Side-chain changes in a minibinder against endolysin

The target is endolysin, with the sequence: MAVNKTKKEALKYIGSLEGKGWDFDGYYGWQCYDLANMYWNFLTGESLKGSSAKNIHTDNVAGLKGKAEVIKNTPDFIAQPGDLVIFNGNYGQGYGHVGIVTNGNYDGKVMQFVSLDQNWYGGGLGKTEVAQKIVHNYDFPMHFIRPLYKKESTKKKTNKKKEVKKETATKKAVKKRKIMLVAGHGLTL

The starting minibinder has the sequence: MSRRERELFLLVFSHLRESVRLGEPINAAAARAYFKAQGVDLSPEEARDVFDRFMALYPDALDRLQ

Computed backbone of the complex, before any changes:
């Protein structure tokens, strides 16, 4: 009925990804899909299926059911921190692109958002482009995957005993998977 | 920003993205043609107004696409 993490845990994990290169499947360097899978695997223990970032939301219907909501960009939509953003096939040489939203309203007018991205500039294969924040414009079509976060533990039962040792700060170990994934990119001319 | 204005601004950006991808002209008249292909029929004056306002607010939008 939800992912295995609260929104607080998800956002903390996203922050921990910044400034490093991530290769989830061990192939093709630091691709956008590798970064998305680090995050999705942290949230769920599973991996996103498919070969093109543009199709993540359609290739993973079963895996997303009960764990996330797929939302199409419309004039009324505002992305939230923690959403995966799915760029269409007009990006990334036809493969699309995927990032992790960190700010849904960068410009104050909901025309720009910030995401954490890998390989937006093409440095993924050569391992020269770490996960970094990039300002993007909303586009049509564009899709977002919003995790159904686990409920926050701030509503602690105060039964008889206060729960003092609430968190072993155990960062989930990076799960290594050897699969062939094709990563997307920004626009090419 | 109204819902309608956001919709039109998103269409201006989509015009920029397609024009960069295809090597096509970027101007208000081309944007108007693009809007019409997307089912949004503006007068030349309305298209120029929305295009110019977008470009004034987001002058670096093209750089972000490239």
């Amino acid at each position: 009925m939800a992912v295995n993490k609260t929104k607080k845990e998800a956002l903390k994990y996203i922050g921990s990804l910044e400034g490093k290169g991530w290769d989830f499947d061990g192939y093709y360097g630091w691709q956008c899909y590798d970064l998305a899978n680090m995050y999705w695997n942290f949230l769920t223990g599973e991996s996103l299926k498919g070969s093109s970032a543009k199709n993540i939301h359609t290739d993973n219907v079963a895996g997303l059911k009960g764990k996330a909501e797929v939302i199409k960009n419309t004039p009324d939509f505002i992305a939230q921190p923690g959403d995966l953003v799915i760029f269409n096939g007009n990006y990334g040489q036809g493969y699309g692109h995927v990032g992790i939203v960190t700010n849904g309203n960068y410009d104050g007018k909901v025309m720009q958002f910030v995401s954490l991205d890998q390989n937006w500039y093409g440095g993924g294969l050569g391992k020269t482009e770490v996960a970094q924040k990039i300002v993007h414009n909303y586009d049509f079509p564009m899709h977002f995957i919003r995790p159904l976060y686990k409920k926050e533990s701030t509503k602690k039962k105060t039964n008889k005993k206060k729960e003092v040792k609430k968190e072993t700060a155990t960062k989930k170990a990076v799960k290594k998977r050897k699969i062939m994934l094709v990563a997307g990119h920004g626009l090419t001319l | 920003m109204s819902r309608r204005e956001r919709e039109l601004f998103l269409l201006v950006f989509s015009h920029l993205r397609e024009s960069v991808r295809l090597g096509e002209p970027i101007n208000a008249a081309a944007a108007r043609a693009y809007f019409k292909a997307q089912g949004v029929d503006l007068s030349p004056e309305e298209a120029r107004d929305v295009f110019d306002r977008f470009m004034a607010l987001y002058p670096d939008a093209l750089d972000r696409l490239q």

All structures and binding effects described here are computed rather than measured.

Introducing Leu57→Phe into the binder greatly decreases its predicted affinity for the target. Leu57, in helix 3, rests against the target's Lys109. The mutant cannot be placed on the target with confidence, so there are no new contacts to compare. The rigid aromatic ring may be too bulky for this spot.

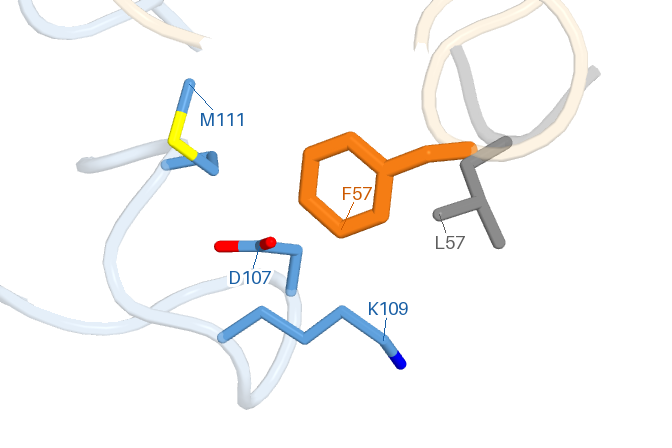
Leu57→Phe is laid onto the earlier pose near target Asp107, Lys109 and Met111, with the old side chain gray, the new one orange and target residues blue. Each close-up shows one of several predicted models, with close polar atoms joined by dashes; the text follows the consensus of the predictions, so the two can differ.

For the starting binder, Leu57→Thr is predicted to be roughly binding-neutral. Threonine lies against the target's Lys109 as leucine does, which suggests that this contact does not need a large hydrophobic side chain. The change is not kept.

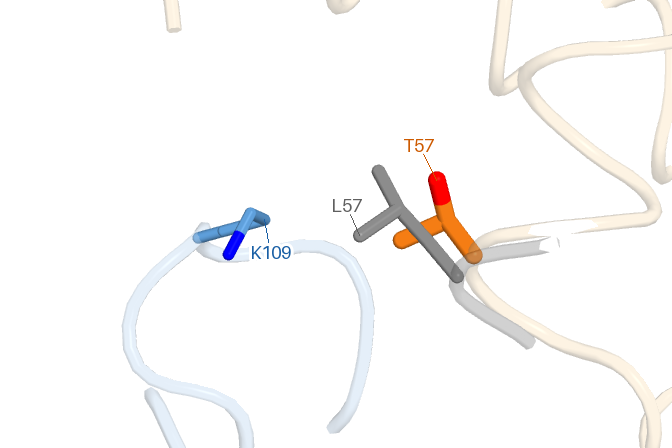
Leu57→Thr is shown beside target Lys109.

Arg21→Leu, when placed in the starting design, leaves modelled binding about where it was. Arg21, in helix 1, both touches the target's Asn90 and hydrogen-bonds to it. Leucine keeps the packing but cannot form the bond, so arginine's bond appears to bring little net benefit. The starting design remains the best so far.

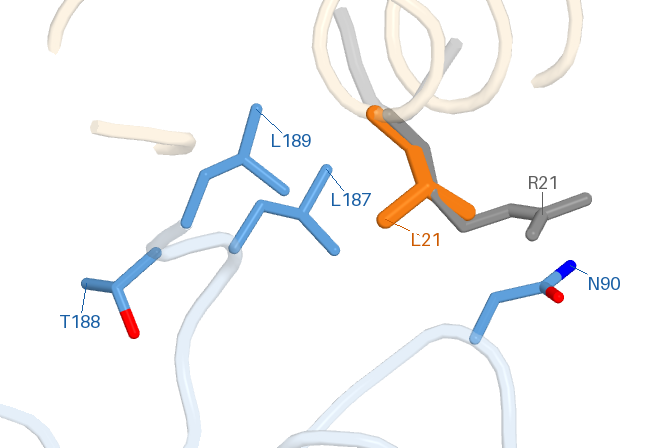
Arg21→Leu is shown with target Asn90, Leu187, Thr188 and Leu189.

Introducing Arg6→Tyr sharply lowers the binder's predicted affinity. From helix 1, Arg6 hydrogen-bonds to the backbone of target Thr74, Pro75, Phe77 and Val110, and lies against Pro75 and Val110. No reliable binding mode emerges for the mutant. A guanidinium group can donate to several backbone carbonyls at once, and tyrosine's hydroxyl probably cannot bridge these target loops in the same way.

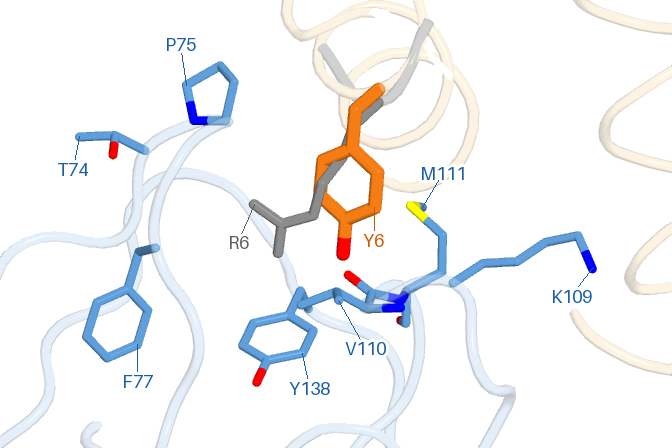
Arg6→Tyr is overlaid on the earlier pose among target residues including Thr74, Pro75, Phe77 and Val110.

For this binder, Arg21→His is predicted to help binding. Histidine preserves both the packing and the hydrogen bond with the target's Asn90. Nearby, binder Ser14 gains a hydrogen bond to the backbone of target Phe140, while binder Glu18 loses its bond to Asn90. Since arginine also bonds to Asn90, that bond alone cannot explain the gain; a compact polar ring may let the helix settle better than arginine or leucine does. This mutant becomes the best design so far.

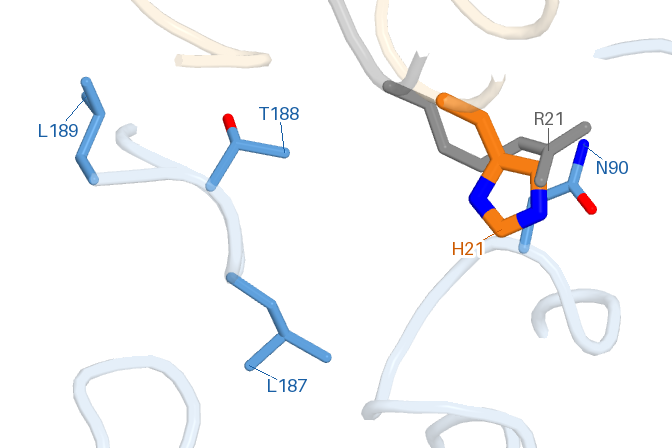
Arg21→His is shown with target Asn90, Leu187, Thr188 and Leu189.

Phe13→Ser, when placed in the best design so far, shifts computed binding favorably. The phenylalanine in helix 1 lies against the target's Asn137 and Asp139, polar partners for a hydrophobic ring. Serine still touches Asp139 and adds a hydrogen bond to the backbone of target Tyr138, so a small hydroxyl side chain seems the better match.

The neighboring contacts also rearrange. Binder Leu11 and Ser14 now meet target Phe140, and binder Arg17 bonds to the backbone of target Asn90 instead of that of Phe140. Target Asp139 loses its hydrogen bond with Ser14 and its salt bridge with Arg17. Ser13 is carried forward with His21.

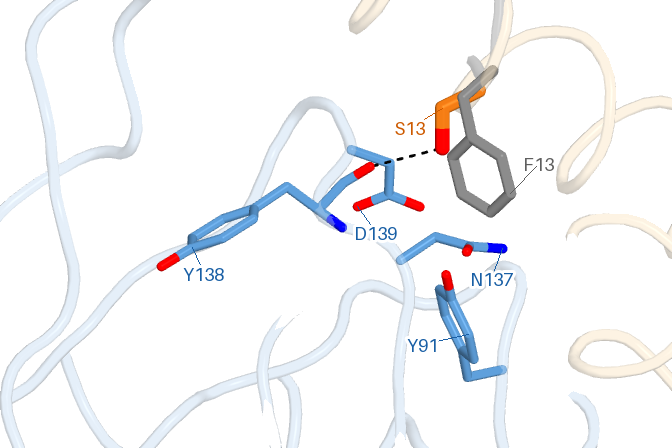
Phe13→Ser is shown with target Tyr91, Asn137, Tyr138 and Asp139.

Introducing Arg6→Pro into this design greatly reduces its expected affinity. Arg6 here retains its bonds to the target backbone and lies against target Pro75, Val110 and Met111, whereas the mutant's placement is uncertain. Proline has no hydrogen-bond donor and may also distort helix 1. Together with the tyrosine mutant, this points to a need for arginine's reach and polar head.

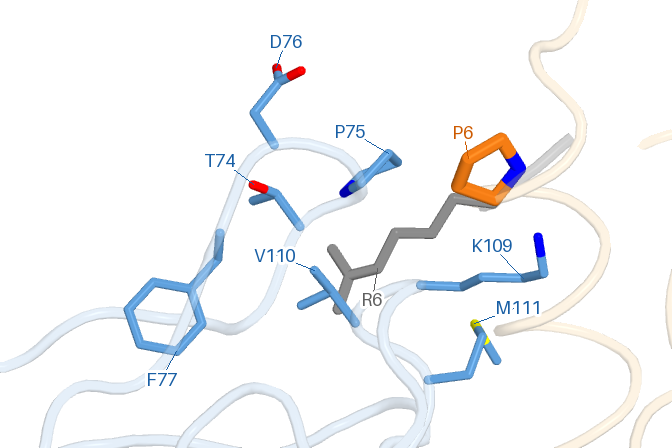
Arg6→Pro is overlaid on the earlier pose near target Thr74, Pro75, Phe77, Val110 and Met111.

For this binder, Arg64→Ile is predicted to hinder binding severely. Arg64, in helix 4, leans on Val135 in a target strand. Isoleucine might seem a natural partner for valine, yet the mutant yields no trustworthy complex. Its short, branched side chain may lack the necessary reach, although the packing contact alone does not explain so large a loss.

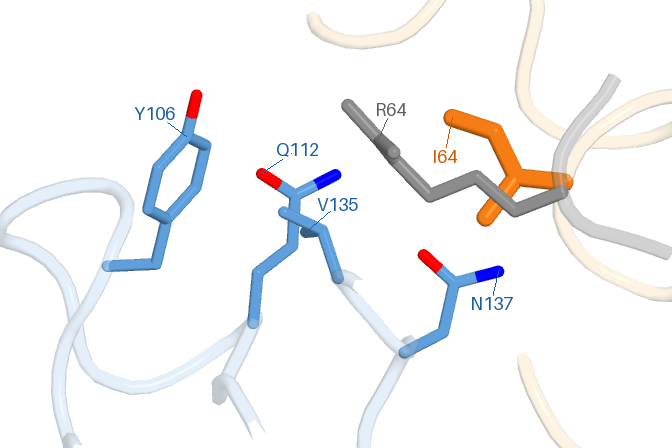
Arg64→Ile is laid onto the earlier pose near target Tyr106, Gln112, Val135 and Asn137.

Arg17→Ala, when placed in the best design so far, produces a large favorable shift in predicted binding. Arg17, in helix 1, hydrogen-bonds to the backbone of target Asn90 and Gly186 and touches Asn90 and Tyr91. Alanine keeps only the contact with Tyr91, which binder Leu65 now joins. Binder Leu10, Leu11 and Ser14 stop packing against target Phe140.

With more contacts lost than gained, the contacts do not readily explain the result. Possibly the long, charged arginine is costly to immobilize and strip of water, while a methyl group fits easily against the tyrosine and favors the helix. Ala17 is kept alongside Ser13 and His21.

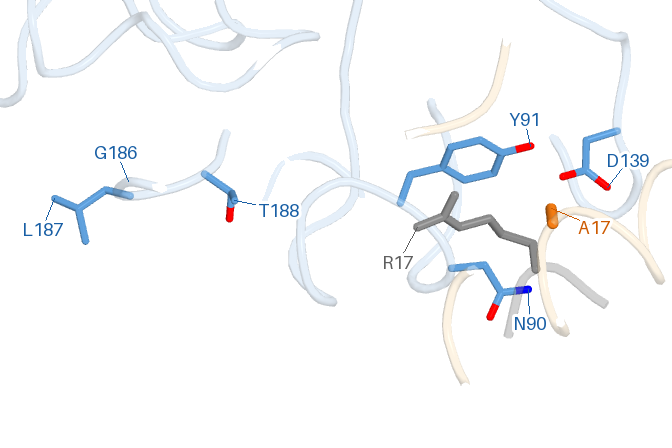
Arg17→Ala is shown with target residues including Asn90, Tyr91, Asp139 and Gly186.

Introducing Glu7→Phe into the binder greatly decreases its computed affinity. Glu7, in helix 1, touches the target's Pro75. Phenylalanine reaches target Asn73, Thr74 and Phe140 as well, but the binder now sits in a different pose. The ring's broader contact apparently comes at the expense of a better overall arrangement.

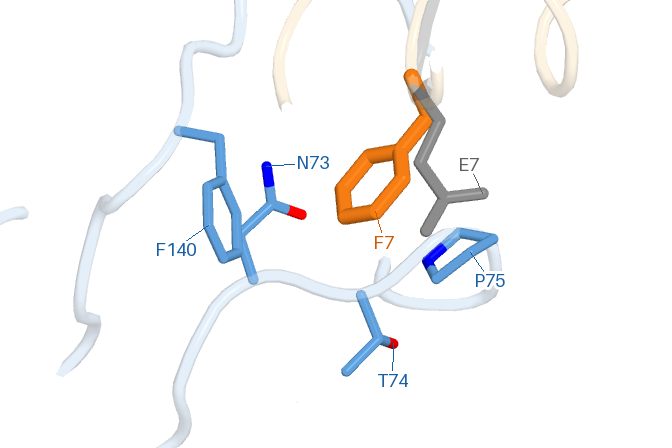
Glu7→Phe is shown near target Asn73, Thr74, Pro75 and Phe140, with the old binder laid onto the new pose.

For this binder, Asp63→Glu is expected to be essentially binding-neutral. Neither residue makes a lasting contact with the target from this position in helix 4, so lengthening the acidic side chain presumably has little to act on. Asp63 stays.

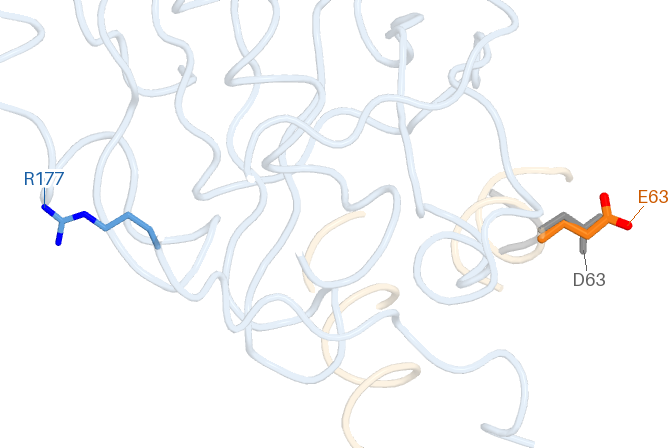
Asp63→Glu is shown with target Arg177.

Leu57→Asp, when placed in the best design so far, leaves predicted binding much as it was. Leucine by now only grazes the target's Lys109, and aspartate does the same. The opposite charges form no salt bridge in the model, and the change is not kept.

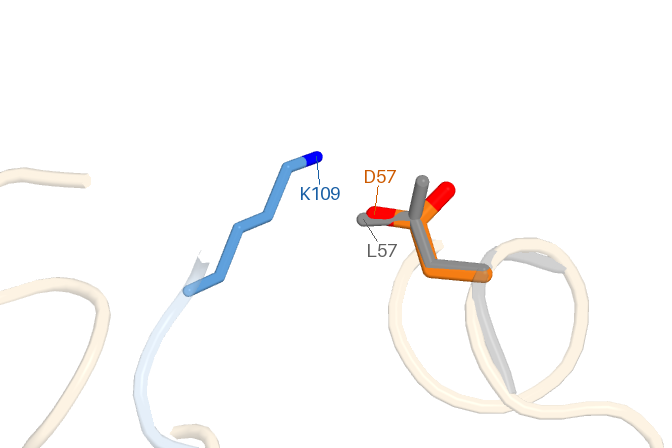
Leu57→Asp is shown beside target Lys109.

Introducing Leu10→Met leaves the binder's modelled affinity about unchanged. Leu10, in helix 1, sits against target Met111, Tyr138 and Asp139. The more flexible methionine keeps Met111 and Tyr138 and exchanges Asp139 for Pro75 and Phe140. Binder Leu11 also regains target Phe140, and the backbone of binder Arg64 bonds to target Trp120. Meanwhile, binder Arg6 gains a salt bridge with target Asp76 but loses its bonds to the backbone of Thr74, Phe77 and Val110. The gains and losses seem to cancel, and Leu10 stays.

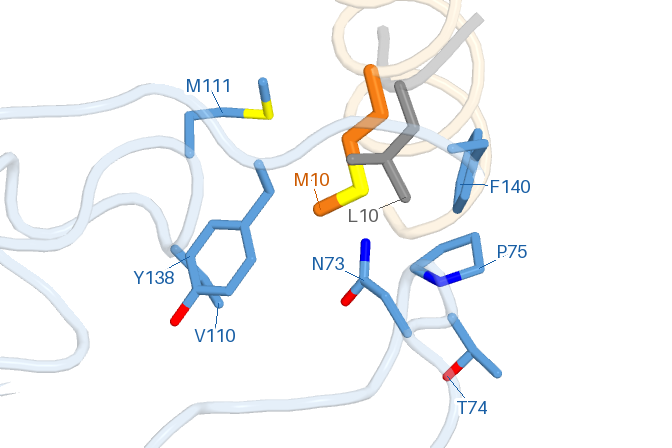
Leu10→Met is shown among target residues including Pro75, Met111, Tyr138 and Phe140.

For this binder, Leu57→Ala makes little difference to predicted binding. The faint contact with target Lys109 disappears, while binder Ser14 gains a hydrogen bond to target Asp139 and binder His21 bonds to the backbone of target Gly89. As with threonine and aspartate, the result suggests that leucine contributes little here. The change is not carried forward.

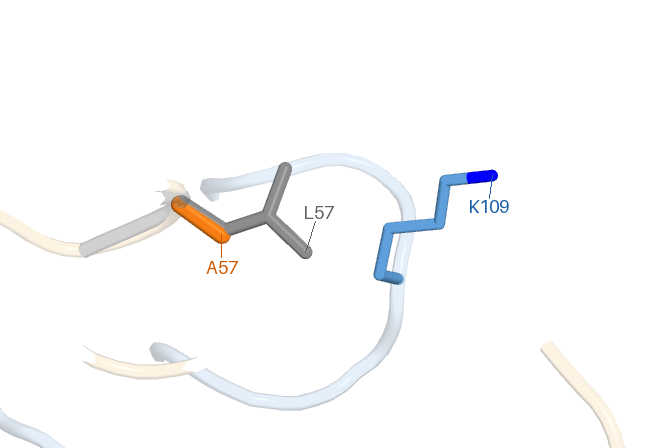
Leu57→Ala is shown with target Lys109.

Phe9→Tyr, when placed in the best design so far, leaves computed binding about where it was. Either ring reaches from helix 1 to lie against the target's Met111, and the added hydroxyl finds no bonding partner on the target. Binder Ser14 gains a hydrogen bond to target Asp139 without evident benefit, and Phe9 is retained.

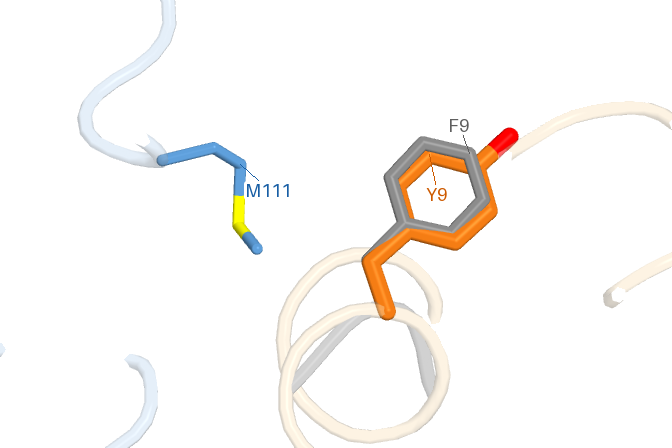
Phe9→Tyr is shown beside target Met111.

Introducing Asp63→Phe leaves the binder's predicted affinity essentially unchanged. Like aspartate, the ring has no persistent contact with the target, although binder His21 now touches target Gln93. Neither charge nor size seems to matter much at position 63, and the change is not kept.

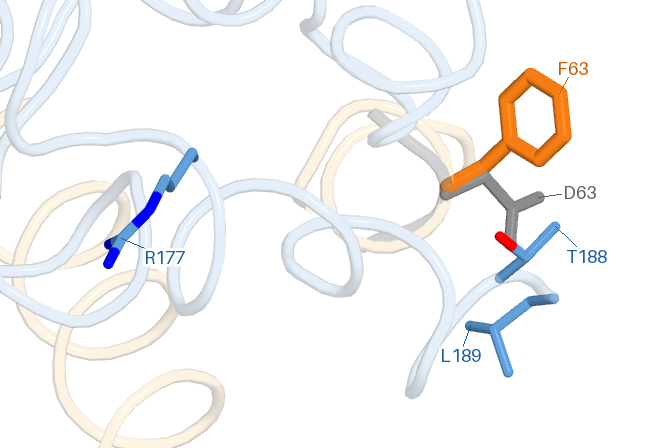
Asp63→Phe is shown with target Arg177, Thr188 and Leu189.

The best design overall carries Phe13→Ser + Arg17→Ala + Arg21→His. Its interface is modelled with confidence, and it is predicted to bind far better than the starting design.

Its sequence is: MSRRERELFLLVSSHLAESVHLGEPINAAAARAYFKAQGVDLSPEEARDVFDRFMALYPDALDRLQ

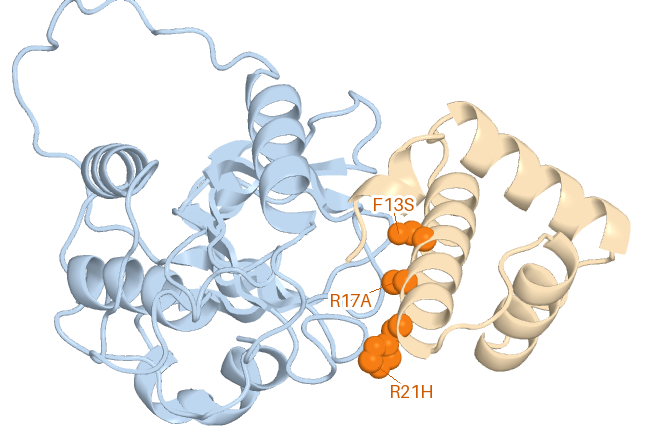
The whole final complex is shown with the target pale blue, the binder pale orange and the side chains from Phe13→Ser + Arg17→Ala + Arg21→His as orange spheres.

Against this target, the predictions favor an interface carried mainly by helix 1. Near its start, they favor arginine at binder position 6, bonding to the target backbone around Pro75 and Val110, with binder Arg3 forming a salt bridge to target Asp76. An aromatic ring at position 9 and leucine or methionine at position 10 cover target Met111. Farther along, compact side chains do best: serine at 13 for the backbone of target Tyr138, alanine at 17 against target Tyr91, and histidine at 21 beside target Asn90.

The binder's C-terminal region completes the modelled interface, with Tyr58 bonding to target Asp107, Arg64 resting on target Val135 and Leu65 on target Tyr91. Position 63 tolerates both acidic and aromatic residues, and position 57 accepts small or polar ones. The predictions disfavor phenylalanine at 7, 13 or 57, tyrosine or proline at 6, arginine at 17 and isoleucine at 64. Overall, they favor side chains that fit their local surface over those that simply touch more of it.